A tyrosine on one of the target's helices offers a nanobody two things at once: a ring to pack against and a hydroxyl for hydrogen bonding. The target is a DUF4365 domain-containing protein from Cyanophyceae, possibly just one domain of it. All structures and binding effects here are calculated, and none is measured in a laboratory.

Target sequence: MENKSCFHWIVRNNFDDADFWLVNKGSLKDLGNPVKQFQPYYTGLKCPVLILPEYGYYLCVYFQQIGVWRKYAIGATNYQSLRITDIRRIFNELSQQHSMQYNGGINVKITY

Starting nanobody: EVQLVESGGGLVQAGGSLRLSCVASGIGASLNFAAWYRQPPGNERDWVATIILRFPYYADSVKGRFTVSRDNAKNTLYLQMNSLEPEDTATYYCWDILRNIWGQGTLVTVSS

Structure prediction before any mutation:
């Protein structure tokens, strides 16, 4: 069972009711990519009520593109992973920074 | 409501330096997830730098020349621009990632 909250992102592995999932294993270039198909080992994200899932998805594309996850990658050169605790740190801070003045629902187009 | 105001733009000769400021005001204002974009005349907005918590990220075209930083006491995001080139001429915009709010921009003109 999953619950949406007004301000908090929910971050879980094996999260089949998430809005989307982050690739958390493999090559460095793929770590943190959001995907729309469930896998039990991917880290799932559920957006707070004030954020459209489409905006949350493209925000994660943006984070991956600018290299946010590269410093958190662990493992061998040919096989790396992101720990859920490091993913949770970023999204917990986003949850804390959301405010009563956020008027979400606006899509942001991020050029790749 | 949160508002962003950029300042510090102006005319500078190639090789010179400028420091841009983006002041966030309003209840809950914070620049923990914030970015600089620029729009050259007649072109689309391009990413320049992003700060996520305390970690900076840079476009390849500005690495080593530009530095993004934040002063939490003043709710101000800075962009220190060194070794300026004519190609850096643009209107520079501050983006509050959490609230999806943009400032109105500050013009930087780099003459040769």
């Amino acid at each position: 069972m999953e619950n949406k909250s007004c301000f908090h992102w929910i971050v879980r592995n094996n999260f089949d009711d998430a809005d989307f999932w982050l690739v958390n294993k493999g090559s460095l270039k793929d770590l943190g990519n959001p995907v729309k198909q469930f896998q039990p080992y991917y880290t799932g994200l559920k957006c707070p009520v004030l954020i459209l899932p489409e905006y949350g998805y493209y925000l994660c594309v943006y984070f991956q593109q600018i290299g946010v996850w590269r410093k958190y990658a662990i493992g061998a050169t040919n096989y790396q992973s992101l720990r859920i605790t490091d993913i949770r740190r970023i999204f917990n801070e986003l949850s804390q920074q959301h405010s009563m003045q956020y008027n979400g629902g606006i899509n942001v187009k991020i050029t790749y | 409501e949160v508002q962003l105001v950029e300042s510090g733009g102006g005319l500078v000769q190639a090789g010179g330096s400028l420091r841009l400021s983006c002041v966030a005001s309003g209840i809950g204002a914070s620049l923990n997830f914030a970015a600089w974009y620029r729009q050259p005349p007649g072109n689309e907005r391009d990413w320049v730098a992003t700060i996520i918590l305390r970690f900076p990220y840079y476009a390849d075209s500005v690495k080593g020349r530009f530095t993004v930083s934040r002063d939490n006491a003043k709710n101000t995001l800075y962009l220190q621009m060194n070794s300026l080139e004519p190609e850096d001429t643009a209107t520079y915009y501050c983006w509050d990632i959490l609230r999806n709010i943009w400032g109105q921009g500050t013009l930087v003109t780099v003459s040769s």

Residues are numbered sequentially along each chain, not by an antibody scheme. That tyrosine is the target's Tyr62, met by the nanobody's Thr50 and Trp95. Around it lies a mostly helical surface that mixes hydrophobic residues (Phe63, Ile66, Leu94) with polar ones (Glu93, Gln97). Every edit is made in the nanobody, and each mutant is compared with the parent, the best design so far.

What comes of changing leucine 53 to isoleucine and tyrosine 57 to glutamate? In CDR2, Leu53 rests on target Glu93, while Tyr57 covers target Ile66, Gly67, Val68 and Lys71. Computed binding goes down, and the mutant has no reliable pose. Glutamate is probably a poor cover for a largely nonpolar patch, though either edit could be responsible.

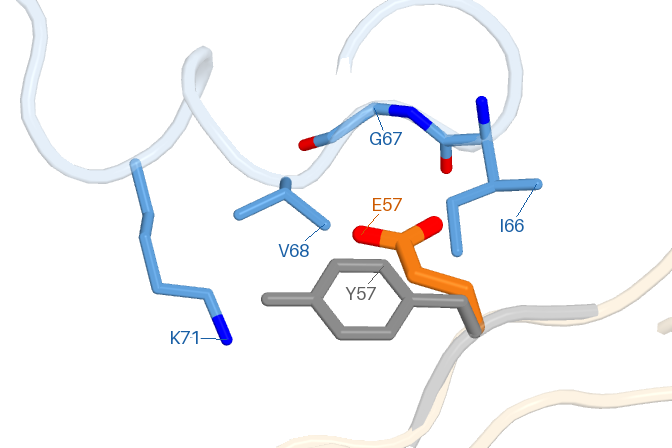
Tyrosine 57 to glutamate, laid onto the parent's pose, with the old side chain gray, the new one orange and target Ile66, Gly67, Val68 and Lys71 blue. Dashes in these pictures mark polar contacts in a single prediction; some don't hold up in repeat predictions, and the text doesn't count them.

How does alanine 29 to arginine fare? This CDR1 alanine makes no lasting contact with the target. Predicted affinity stays about level, so the parent is kept. The pose is uncertain, but the position may simply be too far from the target to matter.

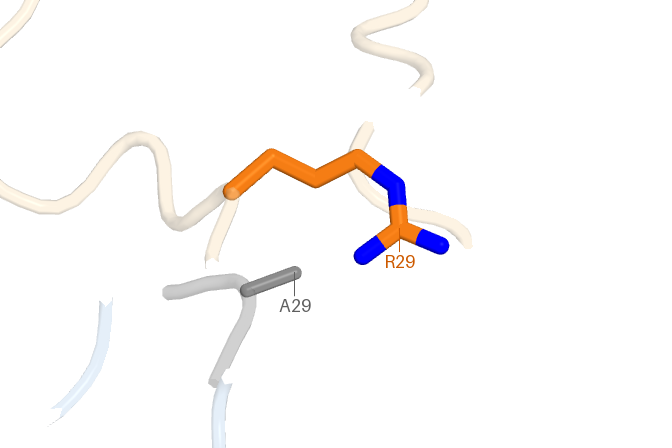
Alanine 29 to arginine, with no target residue near enough to draw.

What about isoleucine 52 to leucine with isoleucine 97 to glutamine? Ile52 in CDR2 touches target Phe63, and the backbone of Ile97 in CDR3 hydrogen-bonds to target Tyr55. The calculation disfavors the pair and settles on no clear pose. A backbone bond needs no particular side chain, so the earlier contacts offer little explanation.

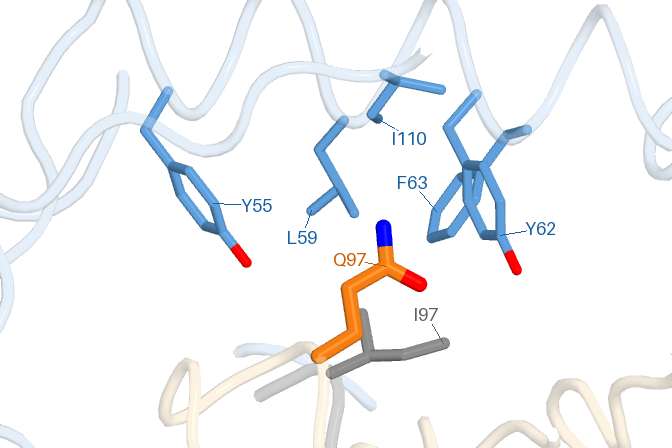
Isoleucine 97 to glutamine, laid onto the parent's pose, near target Tyr55, Leu59, Tyr62 and Phe63.

What happens with asparagine 32 to tyrosine and isoleucine 52 to glutamine? Asn32 in CDR1 hydrogen-bonds to target Glu93 and lies against Gln97, while Ile52 meets target Phe63. Predicted affinity falls, with no dependable pose. Losing the asparagine's bond could hurt, as could setting a polar amide against a phenyl ring.

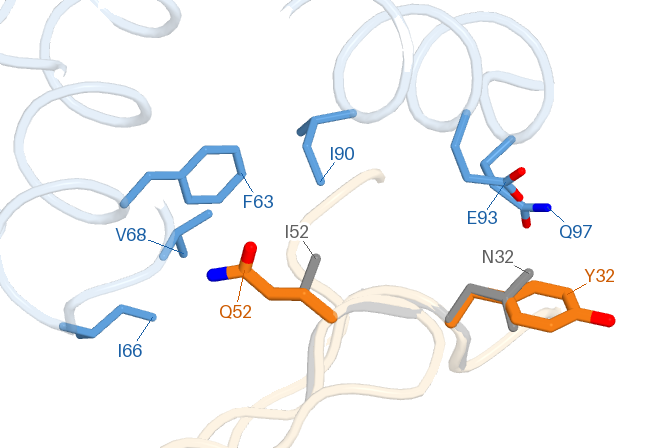
Asparagine 32 to tyrosine and isoleucine 52 to glutamine, laid onto the parent's pose, near target Phe63, Glu93 and Gln97.

How do asparagine 32 to aspartate and asparagine 100 to methionine behave together? Asn32 bonds to target Glu93, and Asn100 in CDR3 leans on target Tyr55. Down goes computed binding, and the placement is unresolved. Aspartate would put a negative charge beside the target's glutamate, a plausible cost that cannot be separated from the methionine's effect.

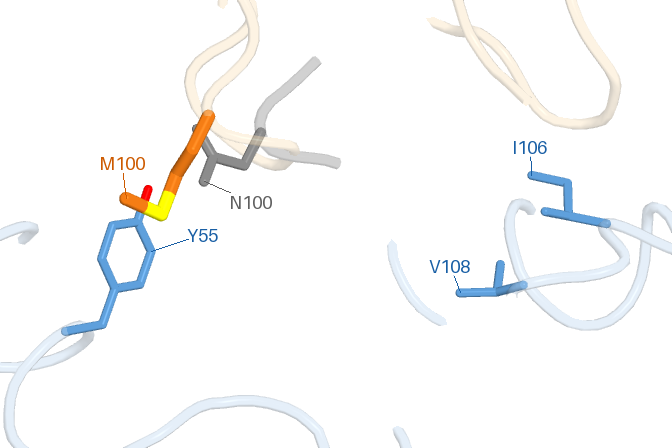
Asparagine 100 to methionine, near target Tyr55, Ile106 and Val108.

What follows from serine 30 to threonine and threonine 50 to leucine? Ser30 in CDR1 hydrogen-bonds to target Gln97. Thr50 in CDR2 hydrogen-bonds to target Tyr62 and packs against both it and Ile66. This mutant is disfavored by the calculation and lacks a trustworthy pose. Position 30 keeps a hydroxyl while position 50 loses one, making the leucine the likelier cause.

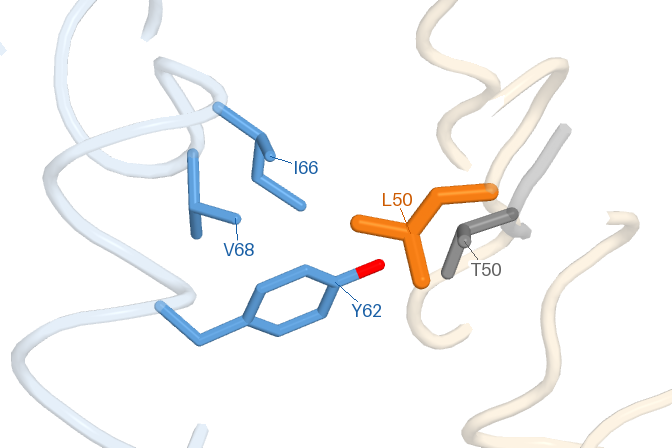
Threonine 50 to leucine, near target Tyr62, Ile66 and Val68.

And isoleucine 27 to histidine with threonine 50 to tyrosine? Ile27 in CDR1 has no regular partner, whereas Thr50 sits against target Tyr62 and Ile66. Predicted affinity falls, and no convincing pose emerges. Tyrosine has a hydroxyl, but holds it much farther out. Both replacements of Thr50 suggest a need for something small and polar, although neither is tested alone.

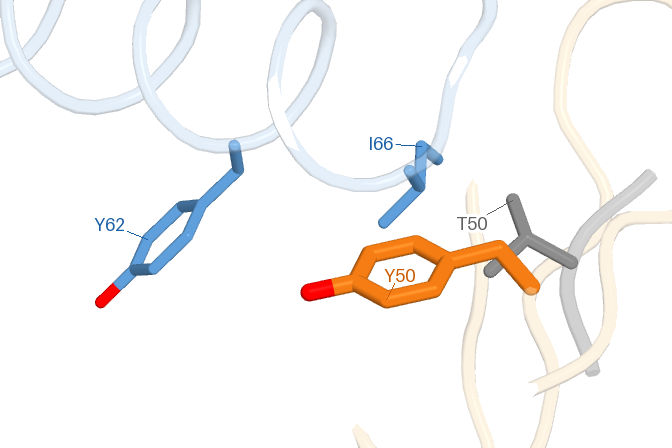
Threonine 50 to tyrosine, near target Tyr62 and Ile66.

What if alanine 29 to arginine is paired with leucine 53 to glycine? Ala29 stands clear of the target, and Leu53 lies on target Glu93. Computed binding goes up sharply, and this mutant becomes the parent, carrying both edits forward.

Arg29 still finds no steady partner, and Gly53 only grazes Glu93. Their neighbors change more: the nanobody's Arg54 forms a salt bridge with Glu93, and its Phe55 reaches target Ile90. Meanwhile its Tyr57 leaves target Ile66, and its framework Lys63 comes near the like-charged target Arg70. Since Arg29 alone made little difference, the glycine probably drives the gain, perhaps by giving CDR2 room and flexibility to settle.

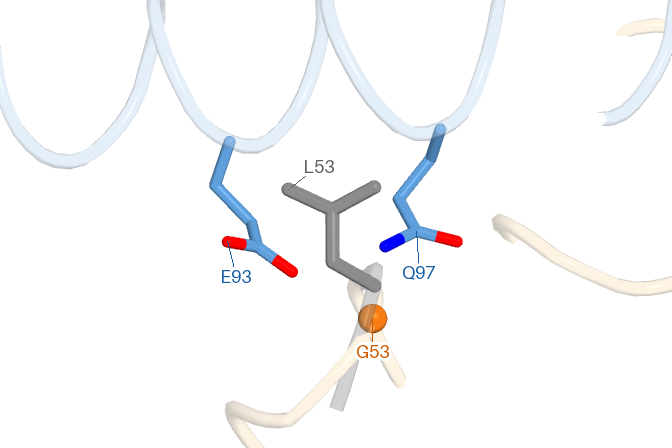
Leucine 53 to glycine, with the old binder laid onto the new pose, near target Glu93 and Gln97.

Where do isoleucine 52 to phenylalanine and isoleucine 97 to alanine lead? Ile52 touches target Phe63. Ile97 now packs on target Tyr62, besides making its backbone bond to Tyr55. Predicted affinity rises, and both edits pass into the new parent.

Phe52 spans target Phe63, Ile90, Glu93, Leu94 and Gln97, and Ala97 keeps the backbone bond. The nanobody's Phe33 gains target Leu59 and Tyr62, and its Asn32 makes a backbone hydrogen bond with target Gln97. The Arg54 salt bridge and the contact of Phe55 with Ile90 disappear. A broad ring plausibly fills the space between the helices better, though the smaller alanine may also help.

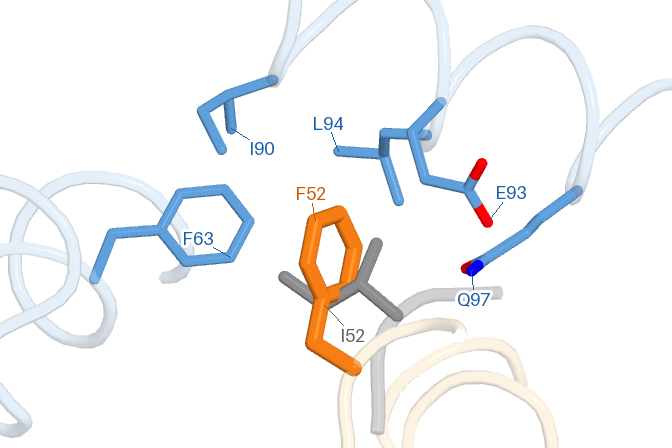
Isoleucine 52 to phenylalanine, among target Phe63, Ile90, Glu93, Leu94 and Gln97.

What does alanine 35 to lysine do? This alanine at the end of CDR1 just brushes target Tyr62. Computed binding goes down steeply. Lys35 forms a salt bridge with target Glu93, but in a different pose. A long, charged side chain probably cannot fit the original arrangement, and the new ion pair does not make up for it.

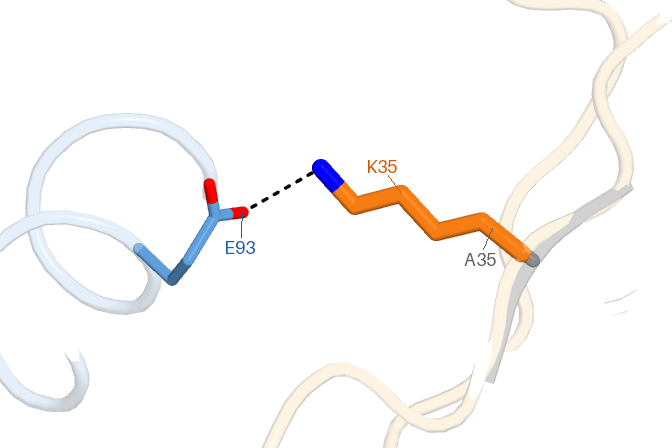
Alanine 35 to lysine, with the old binder laid onto the new pose, near target Glu93.

How does the interface take phenylalanine 33 to aspartate with tyrosine 57 to isoleucine? Phe33 in CDR1 nestles among target Leu59, Tyr62, Phe63 and Leu94. Tyr57 by now covers target Ile66 again, along with Gly67 and Val68. The calculation strongly disfavors the mutant and cannot place it reliably. Burying a charge among hydrophobic residues is the likely problem, though the loss of the ring at 57 may contribute.

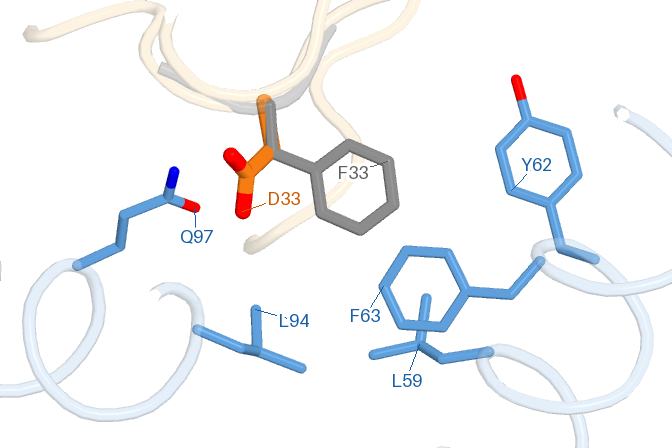
Phenylalanine 33 to aspartate, laid onto the parent's pose, near target Leu59, Tyr62, Phe63 and Leu94.

What results from phenylalanine 52 to isoleucine and leucine 98 to alanine? Phe52 reaches from target Phe63 across to the helix bearing Leu94, and Leu98 in CDR3 rests on target Gln97 and Gln101. Predicted affinity falls.

The pose shifts, leaving Ile52 on only target Phe63 and Leu94. Ala98 makes a backbone hydrogen bond to target Tyr55 and touches Tyr102. The nanobody's Arg54 regains its salt bridge to target Glu93, but its Tyr57 slips off target Ile66 and Gly67, and its Trp95 off target Tyr58. Both edits shrink hydrophobic side chains, so lost packing probably outweighs the polar gains.

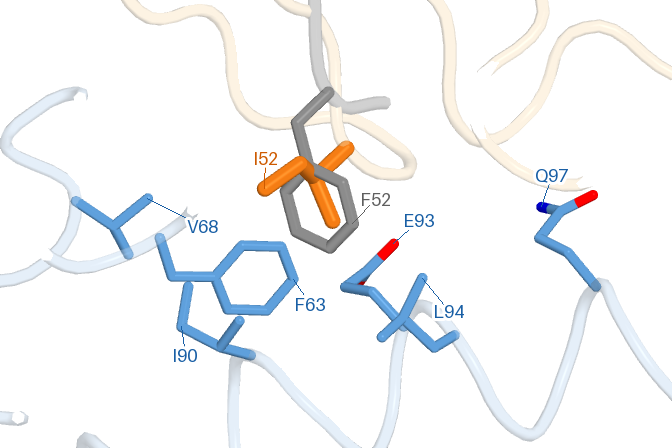
Phenylalanine 52 to isoleucine, near target Phe63, Ile90, Leu94 and Gln97.

What is the effect of phenylalanine 55 to tryptophan? In the parent, this CDR2 ring only skims target Lys71. The edit is favored by the calculation, and the mutant takes over as parent. Trp55 packs against target Arg89, Ile90 and Glu93. Its larger ring seems to reach a surface that phenylalanine misses in this parent, covering the isoleucine and the nonpolar stems of the charged residues.

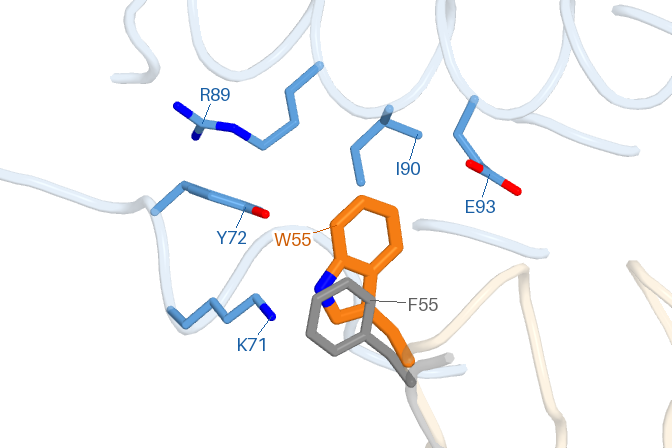
Phenylalanine 55 to tryptophan, near target Lys71, Arg89, Ile90 and Glu93.

How about tyrosine 57 to phenylalanine with asparagine 100 to leucine? Tyr57 lies over target Ile66, Gly67 and Val68, and Asn100 against target Tyr55. Computed binding goes down a long way, with no secure pose. Each edit removes a polar group, and this mutant alone cannot say which matters.

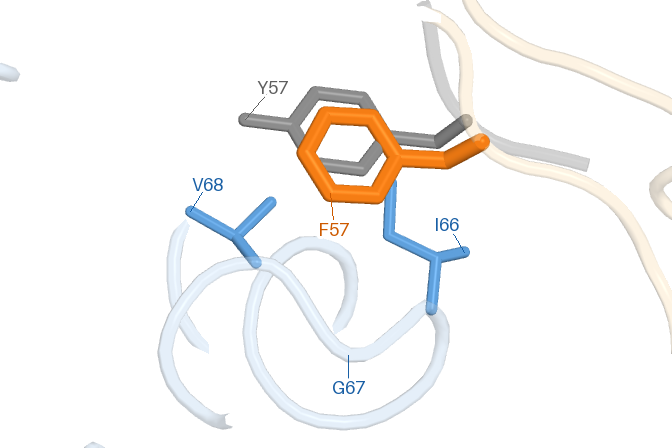
Tyrosine 57 to phenylalanine, near target Ile66, Gly67 and Val68.

What does tyrosine 57 to phenylalanine do by itself? The tyrosine's partners are target Ile66, Gly67 and Val68. Predicted affinity is essentially unchanged, and the parent stays. Phe57 covers the same patch, so the ring appears to do the work, with little need for the hydroxyl.

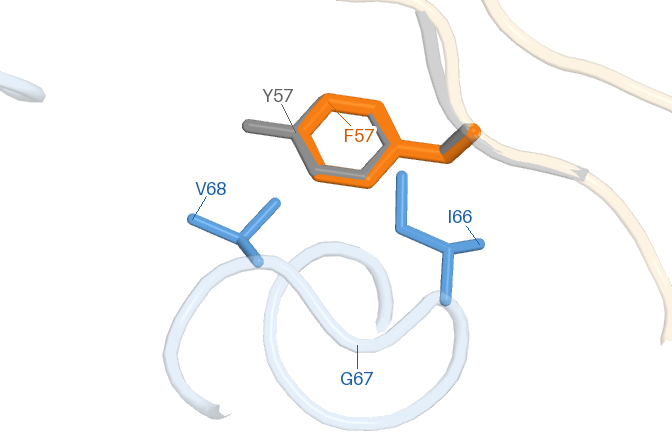
Tyrosine 57 to phenylalanine as a single edit, beside target Ile66, Gly67 and Val68.

And asparagine 100 to leucine by itself? Asn100 packs on target Tyr55. Predicted affinity falls heavily, and the pose is left undetermined. This edit is enough to account for the drop in the double mutant, although the asparagine's modest contact does not explain why.

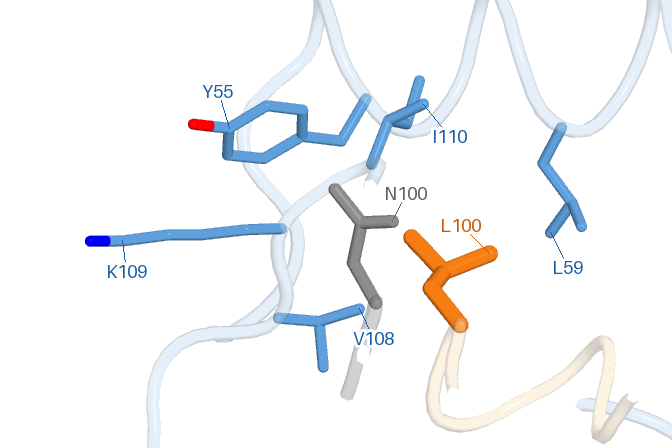
Asparagine 100 to leucine, near target Tyr55, Leu59, Val108 and Ile110.

What happens when arginine 99 to lysine accompanies asparagine 100 to leucine? In CDR3, Arg99 lies against target Gln101 and Asn100 against target Tyr55. Computed binding holds about steady, so the parent is retained. Lys99 now touches target Ile106 and Leu100 touches target Thr111, while the framework's Trp47 loses a hydrogen bond to target Tyr62. The lysine offsets the leucine's penalty, perhaps by letting the loop lie differently. What position 100 tolerates thus seems to depend on its neighbor.

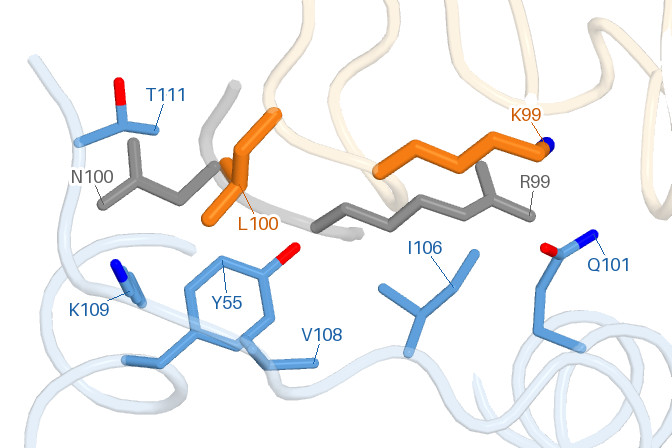
Arginine 99 to lysine and asparagine 100 to leucine, near target Tyr55, Gln101, Ile106 and Thr111.

The best design overall is the parent that carries Arg29, Phe52, Gly53, Trp55 and Ala97. Its predicted affinity is far above that of the starting nanobody, and its interface is modelled with confidence.

Final nanobody: EVQLVESGGGLVQAGGSLRLSCVASGIGRSLNFAAWYRQPPGNERDWVATIFGRWPYYADSVKGRFTVSRDNAKNTLYLQMNSLEPEDTATYYCWDALRNIWGQGTLVTVSS

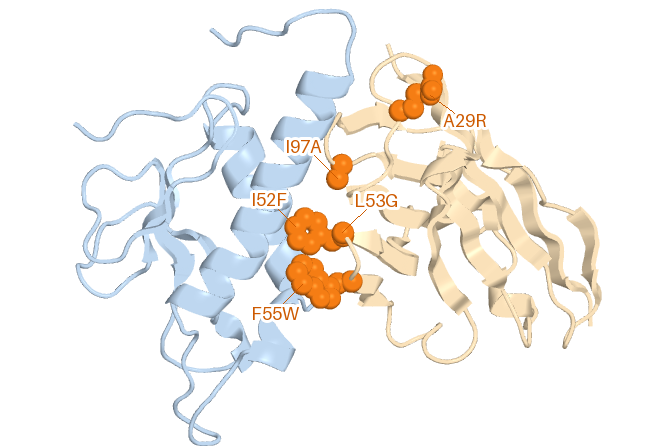
The whole final complex, with the target pale blue, the nanobody pale orange and the side chains that differ from the start as orange spheres.

The predictions favor a binder that covers this target's helices with aromatic rings. The nanobody's Phe33 sits among target Leu59, Tyr62, Phe63 and Leu94, and its Phe52 bridges from target Phe63 to Ile90, Leu94 and Gln97. Tryptophan at 55 extends the cover to target Arg89 and Glu93, and either tyrosine or phenylalanine at 57 serves the patch from target Ile66 to Val68. Target Tyr62 is held by hydrogen bonds from Thr50 and Trp47 and by packing from Trp95, while backbone bonds from the nanobody's Asn32 and Ala97 secure target Gln97 and Tyr55.

Beside the rings, the calculations lean toward small residues: alanine at 35, threonine at 50 and glycine at 53. They disfavor lysine at 35, and leucine at 100 while Arg99 remains. On the weaker evidence of paired edits, they also argue against acidic residues at 32, 33 and 57 and bulky ones at 50. A salt bridge to target Glu93 appears in both favored and disfavored mutants, so the predictions give no reason to pursue it at the expense of aromatic packing.